# Mutating a minibinder against a NUDIX hydrolase

The target is a NUDIX hydrolase from Cyanophyceae.

Target sequence: MPIQVAIAILCQDNQFLMQLRDNIPEIIYPGHWAFFGGHLELEEPPAAAVRRELAEEIGHVPSQLSLFKSYDDDHVIRHVFYAPLTVSIDALELNEGWDMGFFTLEDVHRGDRYSERAGKVCPLGALHQQILLDFWEHNRLLG

Starting binder sequence: MKKKFKFKFKSKEEEYEFFEKNHPKYKKEIKEMIEEFKDDDLDKKELKKLIKKIRRNPSNYDELLEEYPDDEDVLEVLELAYMLVIFKRMVI

Here is the predicted structure of the unmutated complex.
């Protein structure tokens, strides 16, 4: 069975909250901005997984959470949800990840953003960039 | 204390297969170890702070190994926390 994960596009003021990874060689996209999320547990619905992971990773779970799309790459199925983030970033507790920060659409197209914790501009993962661009295209077509 | 987690895989497929098969076991094990955790010098709150340090920045693992060189119970939990973070960041 493929690995299944659930990840979240957290939206506020037309921006997307992202998590920065530390720069270690063992992971994909080291030192890159990426999504919050994690693995599904046994028989866990994807929506429940993303809620559980958000509670663990930032101490906050959005009240509204919608499935955008599931991406299947033969090894991993990524269930992508989106939600409005109705609290200030200052109300969040970062429990996983090096830094967190908002991306504007311009930041997404450029594919990078400054990180205060890292003290430098850090790249957005190409997979994550494509998912955000797909989401923006979908949202624009809807309205 | 020696680093216990150093996997060398010949391919991404081998790496995926290893973590796919072991992830549920490790996730269950770390929860049980935290719940049953008893140590003369460290309580559960402090253990969770060490785990958070790894989750925030997995490169902290090397420093933490040096801080607890002979505390096998702590080191086993930290190794599992490290592996779980690494595996998550191979698929997300």
């Amino acid at each position: 069975m493929p690995i299944q994960v659930a990840i979240a596009i957290l939206c506020q003021d037309n921006q997307f909250l992202m998590q920065l990874r530390d720069n270690i060689p063992e992971i994909i996209y080291p030192g890159h901005w990426a999504f919050f999320g994690g693995h599904l547990e046994l028989e866990e619905p994807p929506a429940a997984a993303v809620r559980r992971e958000l509670a663990e990773e930032i101490g906050h779970v959005p009240s509204q959470l919608s499935l955008f799309k599931s991406y299947d790459d033969d090894h991993v199925i990524r269930h992508v949800f989106y939600a409005p983030l109705t609290v200030s970033i200052d109300a969040l507790e970062l429990n996983e990840g090096w830094d967190m920060g908002f991306f504007t659409l311009e930041d997404v197209h450029r594919g990078d953003r400054y990180s205060e914790r890292a003290g430098k501009v850090c790249p957005l993962g190409a997979l994550h960039q494509q998912i955000l661009l797909d989401f923006w295209e979908h949202n624009r077509l809807l309205g | 204390m020696k680093k216990k987690f150093k996997f060398k895989f010949k391919s991404k497929e081998e790496e995926y297969e290893f973590f796919e098969k072991n992830h549920p076991k490790y996730k269950k094990e770390i929860k049980e170890m935290i719940e049953e955790f008893k140590d003369d010098d460290l309580d559960k709150k402090e253990l969770k702070k060490l785990i958070k340090k790894i989750r925030r920045n997995p490169s902290n693992y090397d420093e933490l190994l040096e801080e607890y060189p002979d505390d096998e119970d702590v080191l086993e939990v930290l190794e599992l926390a490290y592996m779980l973070v690494i595996f998550k960041r191979m698929v997300i």

Every structure here is a computed model, and every binding outcome is a prediction drawn from those models rather than a measurement.

## P58->I, S59->D and R89->Y

What do P58->I, S59->D and R89->Y do to the starting binder? Computed binding goes down. In helix 3, S59 hydrogen bonds through its backbone to target D22, but aspartate hardly reaches that residue, perhaps because both are negative. In helix 4, tyrosine 89 still rests against target R21 and I27 but loses a backbone hydrogen bond with I28. The start remains the running best.

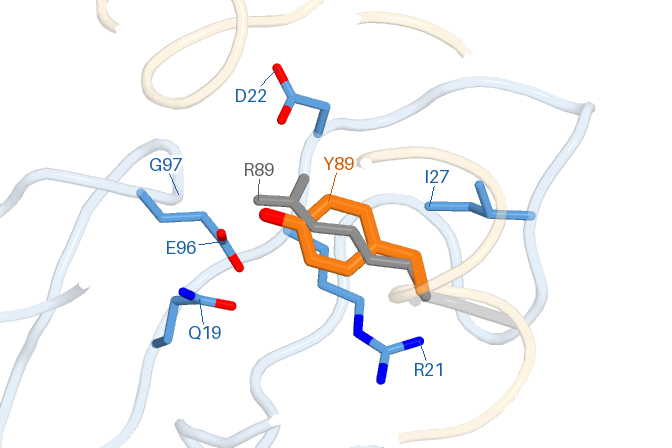
R89->Y near target R21, I27 and E96, with the old side chain gray, the new one orange and target residues blue. Throughout, dashed lines are the polar contacts of just the one model drawn; the discussion ignores those that don't recur across predictions.

## S59->R and V91->D

How does S59->R fare alongside V91->D? Predicted affinity falls sharply, and the model finds no reliable placement for the binder. The original V91, in helix 4, sits among target I3, V5, H39 and V76. A charge may suit this largely nonpolar patch poorly, but the two mutations cannot be separated.

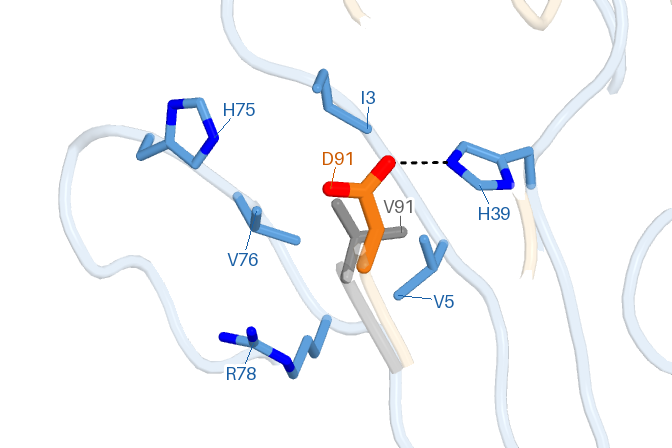
V91->D among target I3, V5, H39 and V76.

## E15->D, E20->N and R56->E

What about E15->D and E20->N in helix 1, with R56->E in helix 2? This variant is predicted to bind more weakly. Binder R56 hydrogen bonds to the backbone of target L94, G97 and W98, whereas glutamate only grazes that stretch, possibly repelled by its acidic residues. Binder N20 adds a hydrogen bond to target H39, and position 15 makes no lasting contact either way.

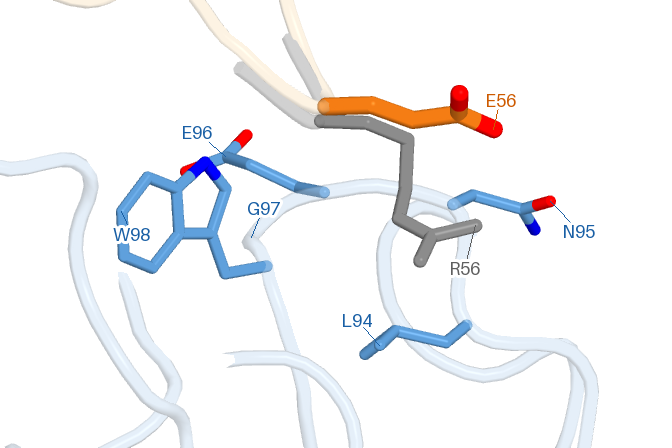
R56->E beside target residues L94 to W98.

## F87->W and V91->D

Can helix 4 take F87->W with V91->D? The pair is predicted to be very damaging. Tryptophan keeps phenylalanine's contact with target H39 but loses I3, while aspartate gives up valine's snug fit and its backbone hydrogen bond to target R78. Lost nonpolar packing is a likely cost.

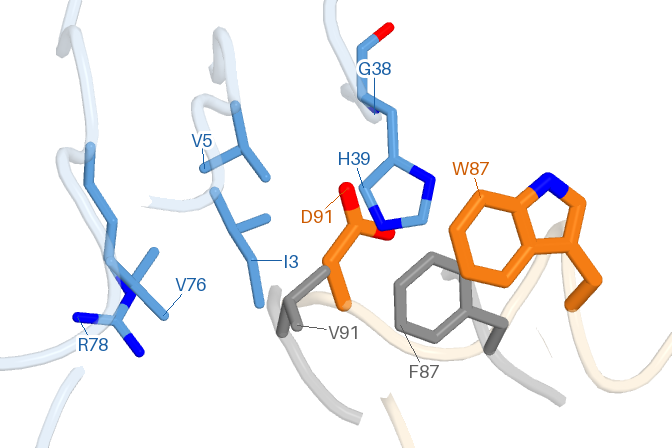
V91->D and F87->W near target I3, V5, H39 and R78.

## K31->R, P58->N and R89->Y

What follows from K31->R, P58->N and R89->Y? Computed binding goes down steeply, leaving no trustworthy complex to inspect. In the running best, K31 forms a salt bridge with target E41, P58 lies against target D22 and I24, and R89 against target R21 and I27. Which change matters most is unclear.

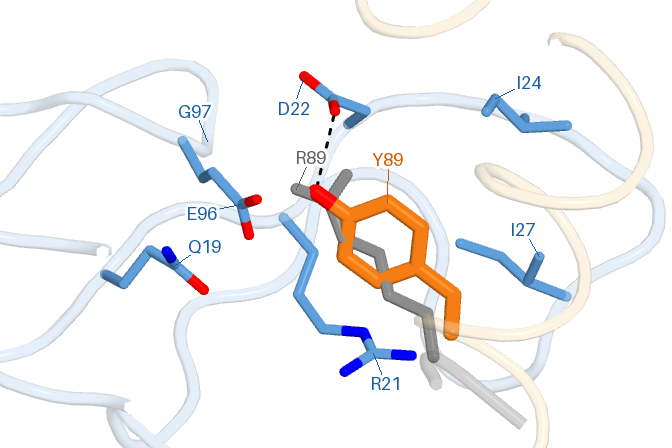
R89->Y with target R21, D22, I24 and I27.

## F87->W and M90->N

How does the binder respond to F87->W plus M90->N? It is predicted to bind much more weakly. Where methionine only brushes the target, N90 hydrogen bonds to the backbone of target E26 and I28. However, position 87 again loses target I3, and binder K52 and R55 lose contacts along target N95 to G97. These losses may outweigh the new bonds.

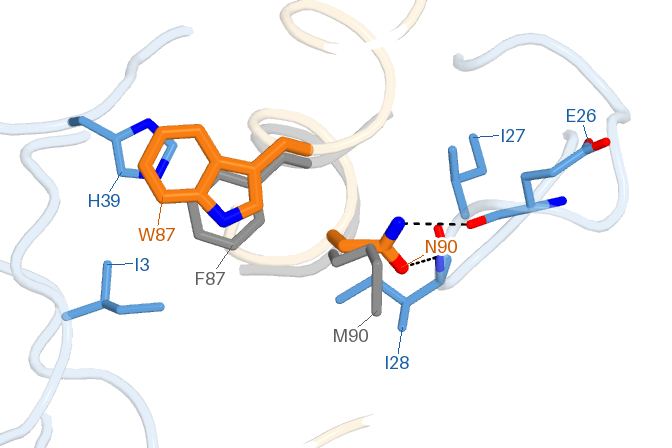
M90->N and F87->W near target I3, E26, I28 and H39.

## E20->G and R89->W

What happens with E20->G and R89->W? Predicted affinity rises, and this variant becomes the running best. W89 keeps arginine's contacts, adds a hydrogen bond to target Q19 and lies against target E96 and G97. A broad, neutral ring with a hydrogen bond donor plausibly suits this site beside the target's positive R21. Glycine 20 mostly lets go of target I3, so the contacts point to tryptophan, though its effect is not isolated.

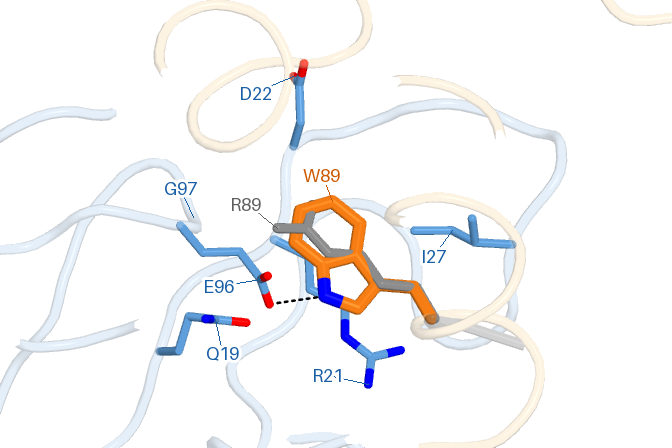
R89->W among target Q19, R21, I27, E96 and G97.

## Y26->F, W89->Y and I92->T

With G20 and W89 carried forward, what do Y26->F, W89->Y and I92->T bring? Computed binding goes down. Tyrosine 89 loses the links to target Q19, I28 and G97, suggesting that its ring cannot stand in for tryptophan's. At the binder's tip, T92 keeps target V5 and I7 but loses G37 and G38. Binder position 26 has no stable target contact before or after.

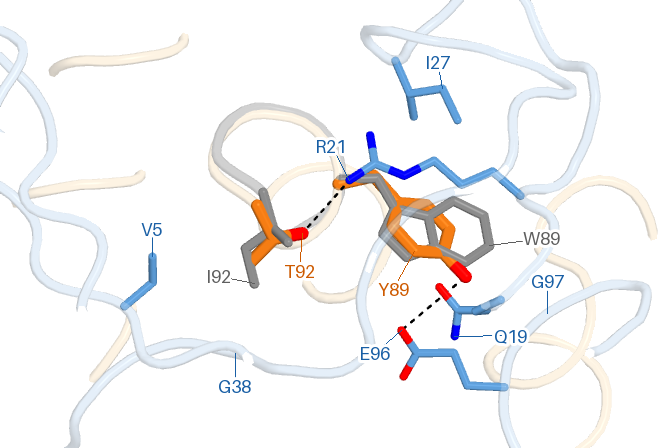
I92->T and W89->Y near target V5, Q19, R21 and G38.

## S59->R, F87->W and M90->N

What if S59->R, F87->W and M90->N come together? The combination is predicted to be advantageous, and all three join the running best. R59 forms a salt bridge with target D22 and leans on target W98. N90 hydrogen bonds to the backbone of target E26 and I28, while position 87 only skims target H39 with either ring.

On the starting binder, F87->W with M90->N is predicted to be very damaging, so their effect seems to depend on the company they keep, here G20, R59 and W89.

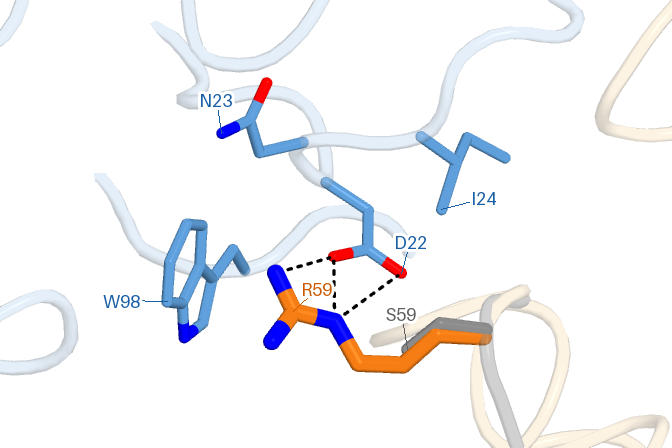
S59->R beside target D22, N23, I24 and W98.

## P24->F, W89->Y and V91->D

How do P24->F, W89->Y and V91->D affect the new running best? Predicted affinity falls a long way. Position 89 loses its hydrogen bonds to target Q19 and E96, bonding to D22 instead. D91 leaves target V5 and bonds to target H39, which loses its bond with binder H23. F24 reaches target L42, apparently without making up the difference.

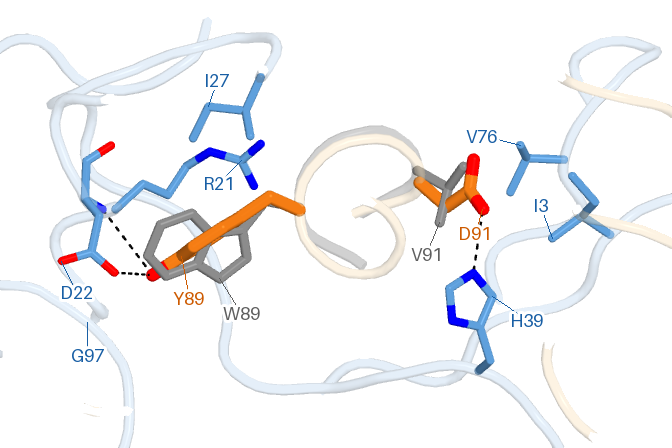
W89->Y and V91->D near target R21, D22, H39 and V76.

## P24->L and K88->Y

What is the effect of P24->L with K88->Y? The variant is predicted to bind far more weakly. K88, in helix 4, forms salt bridges with target E53, E57 and E96, whereas neutral tyrosine simply rests against target H39. Leaving that acidic cluster without the lysine is probably costly, although L24 also loses proline's contact with target E41.

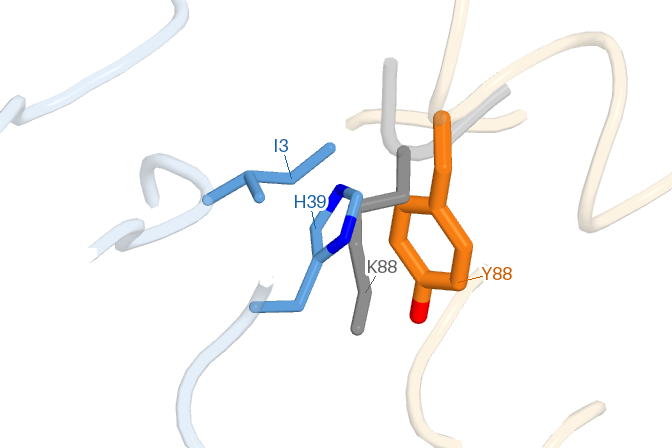
K88->Y near target I3 and H39, with the old binder laid onto the new pose.

## R55->D, Y82->W and K88->M

Where do R55->D, Y82->W and K88->M lead? Computed binding goes down sharply, and no dependable bound arrangement emerges. In the running best, R55 and K88 both pair with target E96, and Y82 hydrogen bonds to target E26. Reversing one positive charge and removing another plausibly spoils the match to this acidic surface.

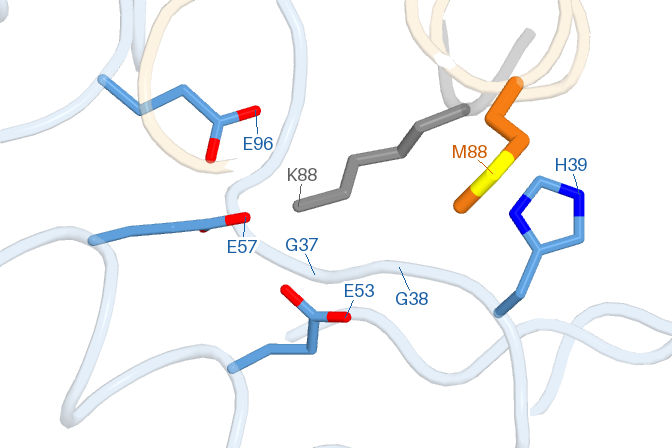
K88->M with target G38, E53, E57 and E96.

## V91->D and I92->T

Can the binder's tip take V91->D and I92->T together? The pair is predicted to be tolerated, with about the same binding, so the running best stays. D91 trades target I3 and V5 for a hydrogen bond to H39. T92 keeps target V5 and I7 and hydrogen bonds to R21 and, through its backbone, H128. These polar contacts may offset lost packing, but they do not fully explain why the other D91 variants fare so differently.

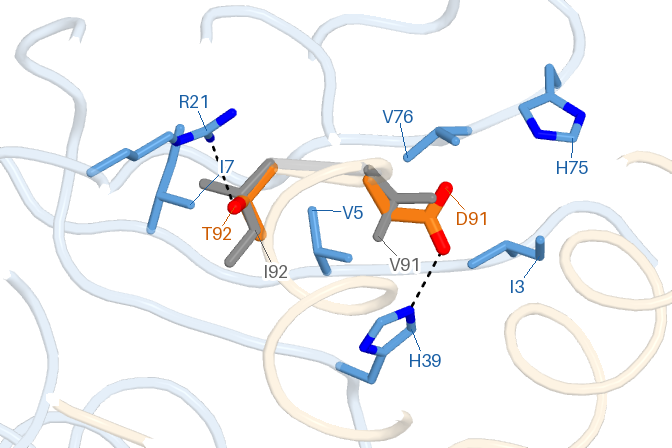
I92->T and V91->D among target V5, I7, R21 and H39.

## V85->Y and I92->T

And if I92->T is paired with V85->Y? Predicted affinity falls steeply. In helix 4, Y85 keeps valine's contact with target E96 and adds hydrogen bonds to D22 and the G97 backbone, yet binder K27, K31 and K52 lose salt bridges. Since T92 is tolerated beside D91, the bulky tyrosine is the likelier cause, perhaps by shifting the binder.

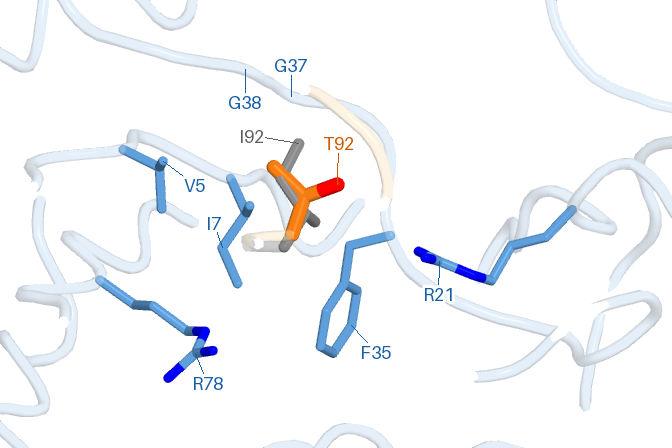
I92->T near target V5, I7, G37 and G38.

## R55->H, R56->N and V91->A

What comes of R55->H, R56->N and V91->A? Together they are predicted to be very damaging. The arginines hold target L94 to W98 through packing, hydrogen bonds and a salt bridge, while their shorter replacements make only glancing contact. Alanine 91 meets target H39 but loses I3, V5 and V76. Loosening both regions at once probably explains the drop.

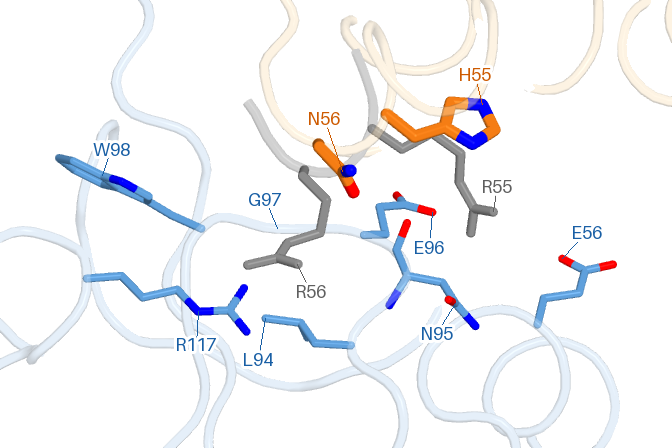
R56->N and R55->H along target residues L94 to W98.

## R55->D, R56->I and I92->Y

How do R55->D, R56->I and I92->Y turn out? Much weaker binding is predicted, and the model cannot place the binder with confidence. Aspartate 55 would face the like charge of target E96, and tyrosine may be too large for isoleucine's space by target V5, I7 and G37. Both ideas rest on the old contacts alone.

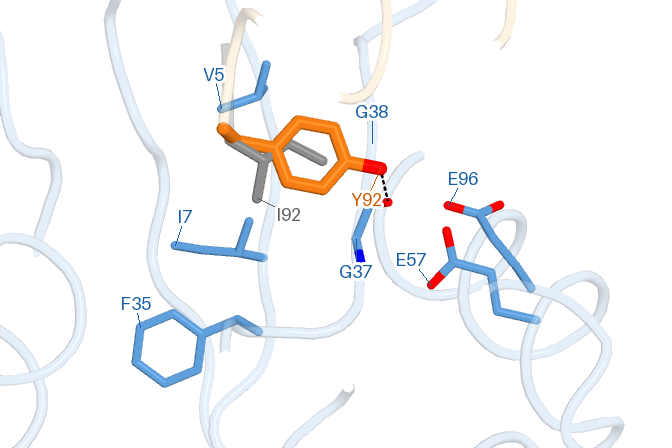
I92->Y among target V5, I7, F35 and G37.

## R56->L and R59->A

What changes with R56->L and R59->A? Computed binding holds about level, and the running best is kept. L56 still lies against target L94, N95 and E96 and keeps the backbone-to-backbone bond with W98. A59 loses the salt bridge to target D22 but retains its backbone bond there. Packing and backbone contacts may therefore matter more than positive charge at these positions.

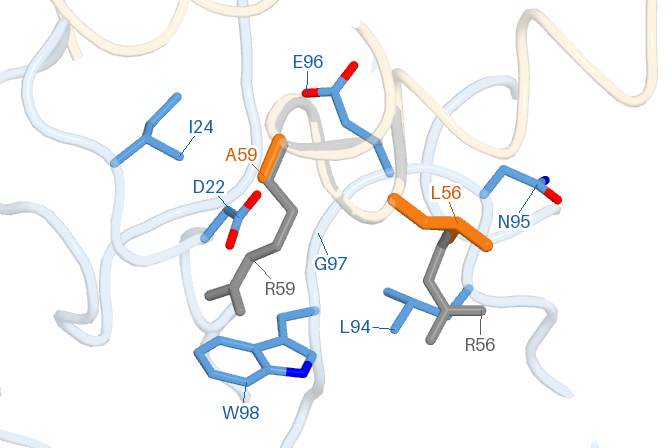
R56->L and R59->A near target D22, L94, E96 and W98.

## The overall best design

The best design carries E20->G, S59->R, F87->W, R89->W and M90->N. It is predicted to bind far more tightly than the start, with a confidently modeled interface.

Final sequence: MKKKFKFKFKSKEEEYEFFGKNHPKYKKEIKEMIEEFKDDDLDKKELKKLIKKIRRNPRNYDELLEEYPDDEDVLEVLELAYMLVIWKWNVI

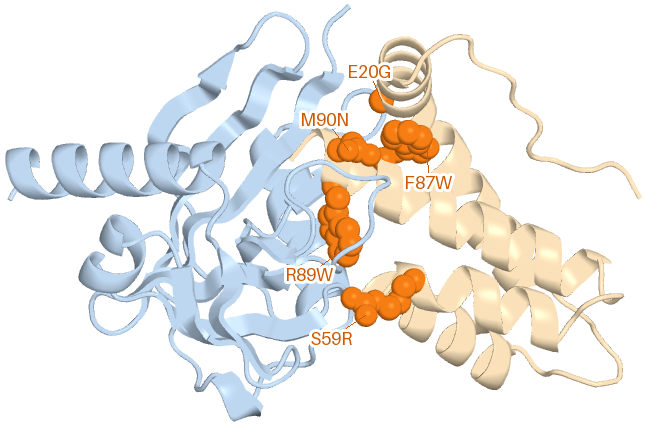
The final complex, with the target pale blue, the binder pale orange and side chains that differ from the start as orange spheres.

## What this target wants from a binder

Every variant combines mutations, so preferences at single positions are inferences. The predictions favor an interface carried by the end of helix 4, with lysine at 88 facing target E53, E57 and E96, and tryptophan at 89 among target Q19, R21, I27 and G97. Asparagine at 90 can bond to the target backbone, though its value depends on context. Compact nonpolar residues at 91 and 92 suit target I3, V5, I7 and V76, and the polar pair D91 and T92 is also tolerated.

Along target L94 to W98, the predictions favor arginine at binder position 55 and a side chain that packs well at 56, either arginine or leucine. Position 59 keeps its backbone bond to target D22 as serine, arginine or alanine.

They disfavor variants that remove the charge at 88, put acids at 55, 56 or 59, replace P58, or place tyrosine at 85, 89 or 92. New local hydrogen bonds offer no assurance of higher predicted affinity when contacts elsewhere are lost.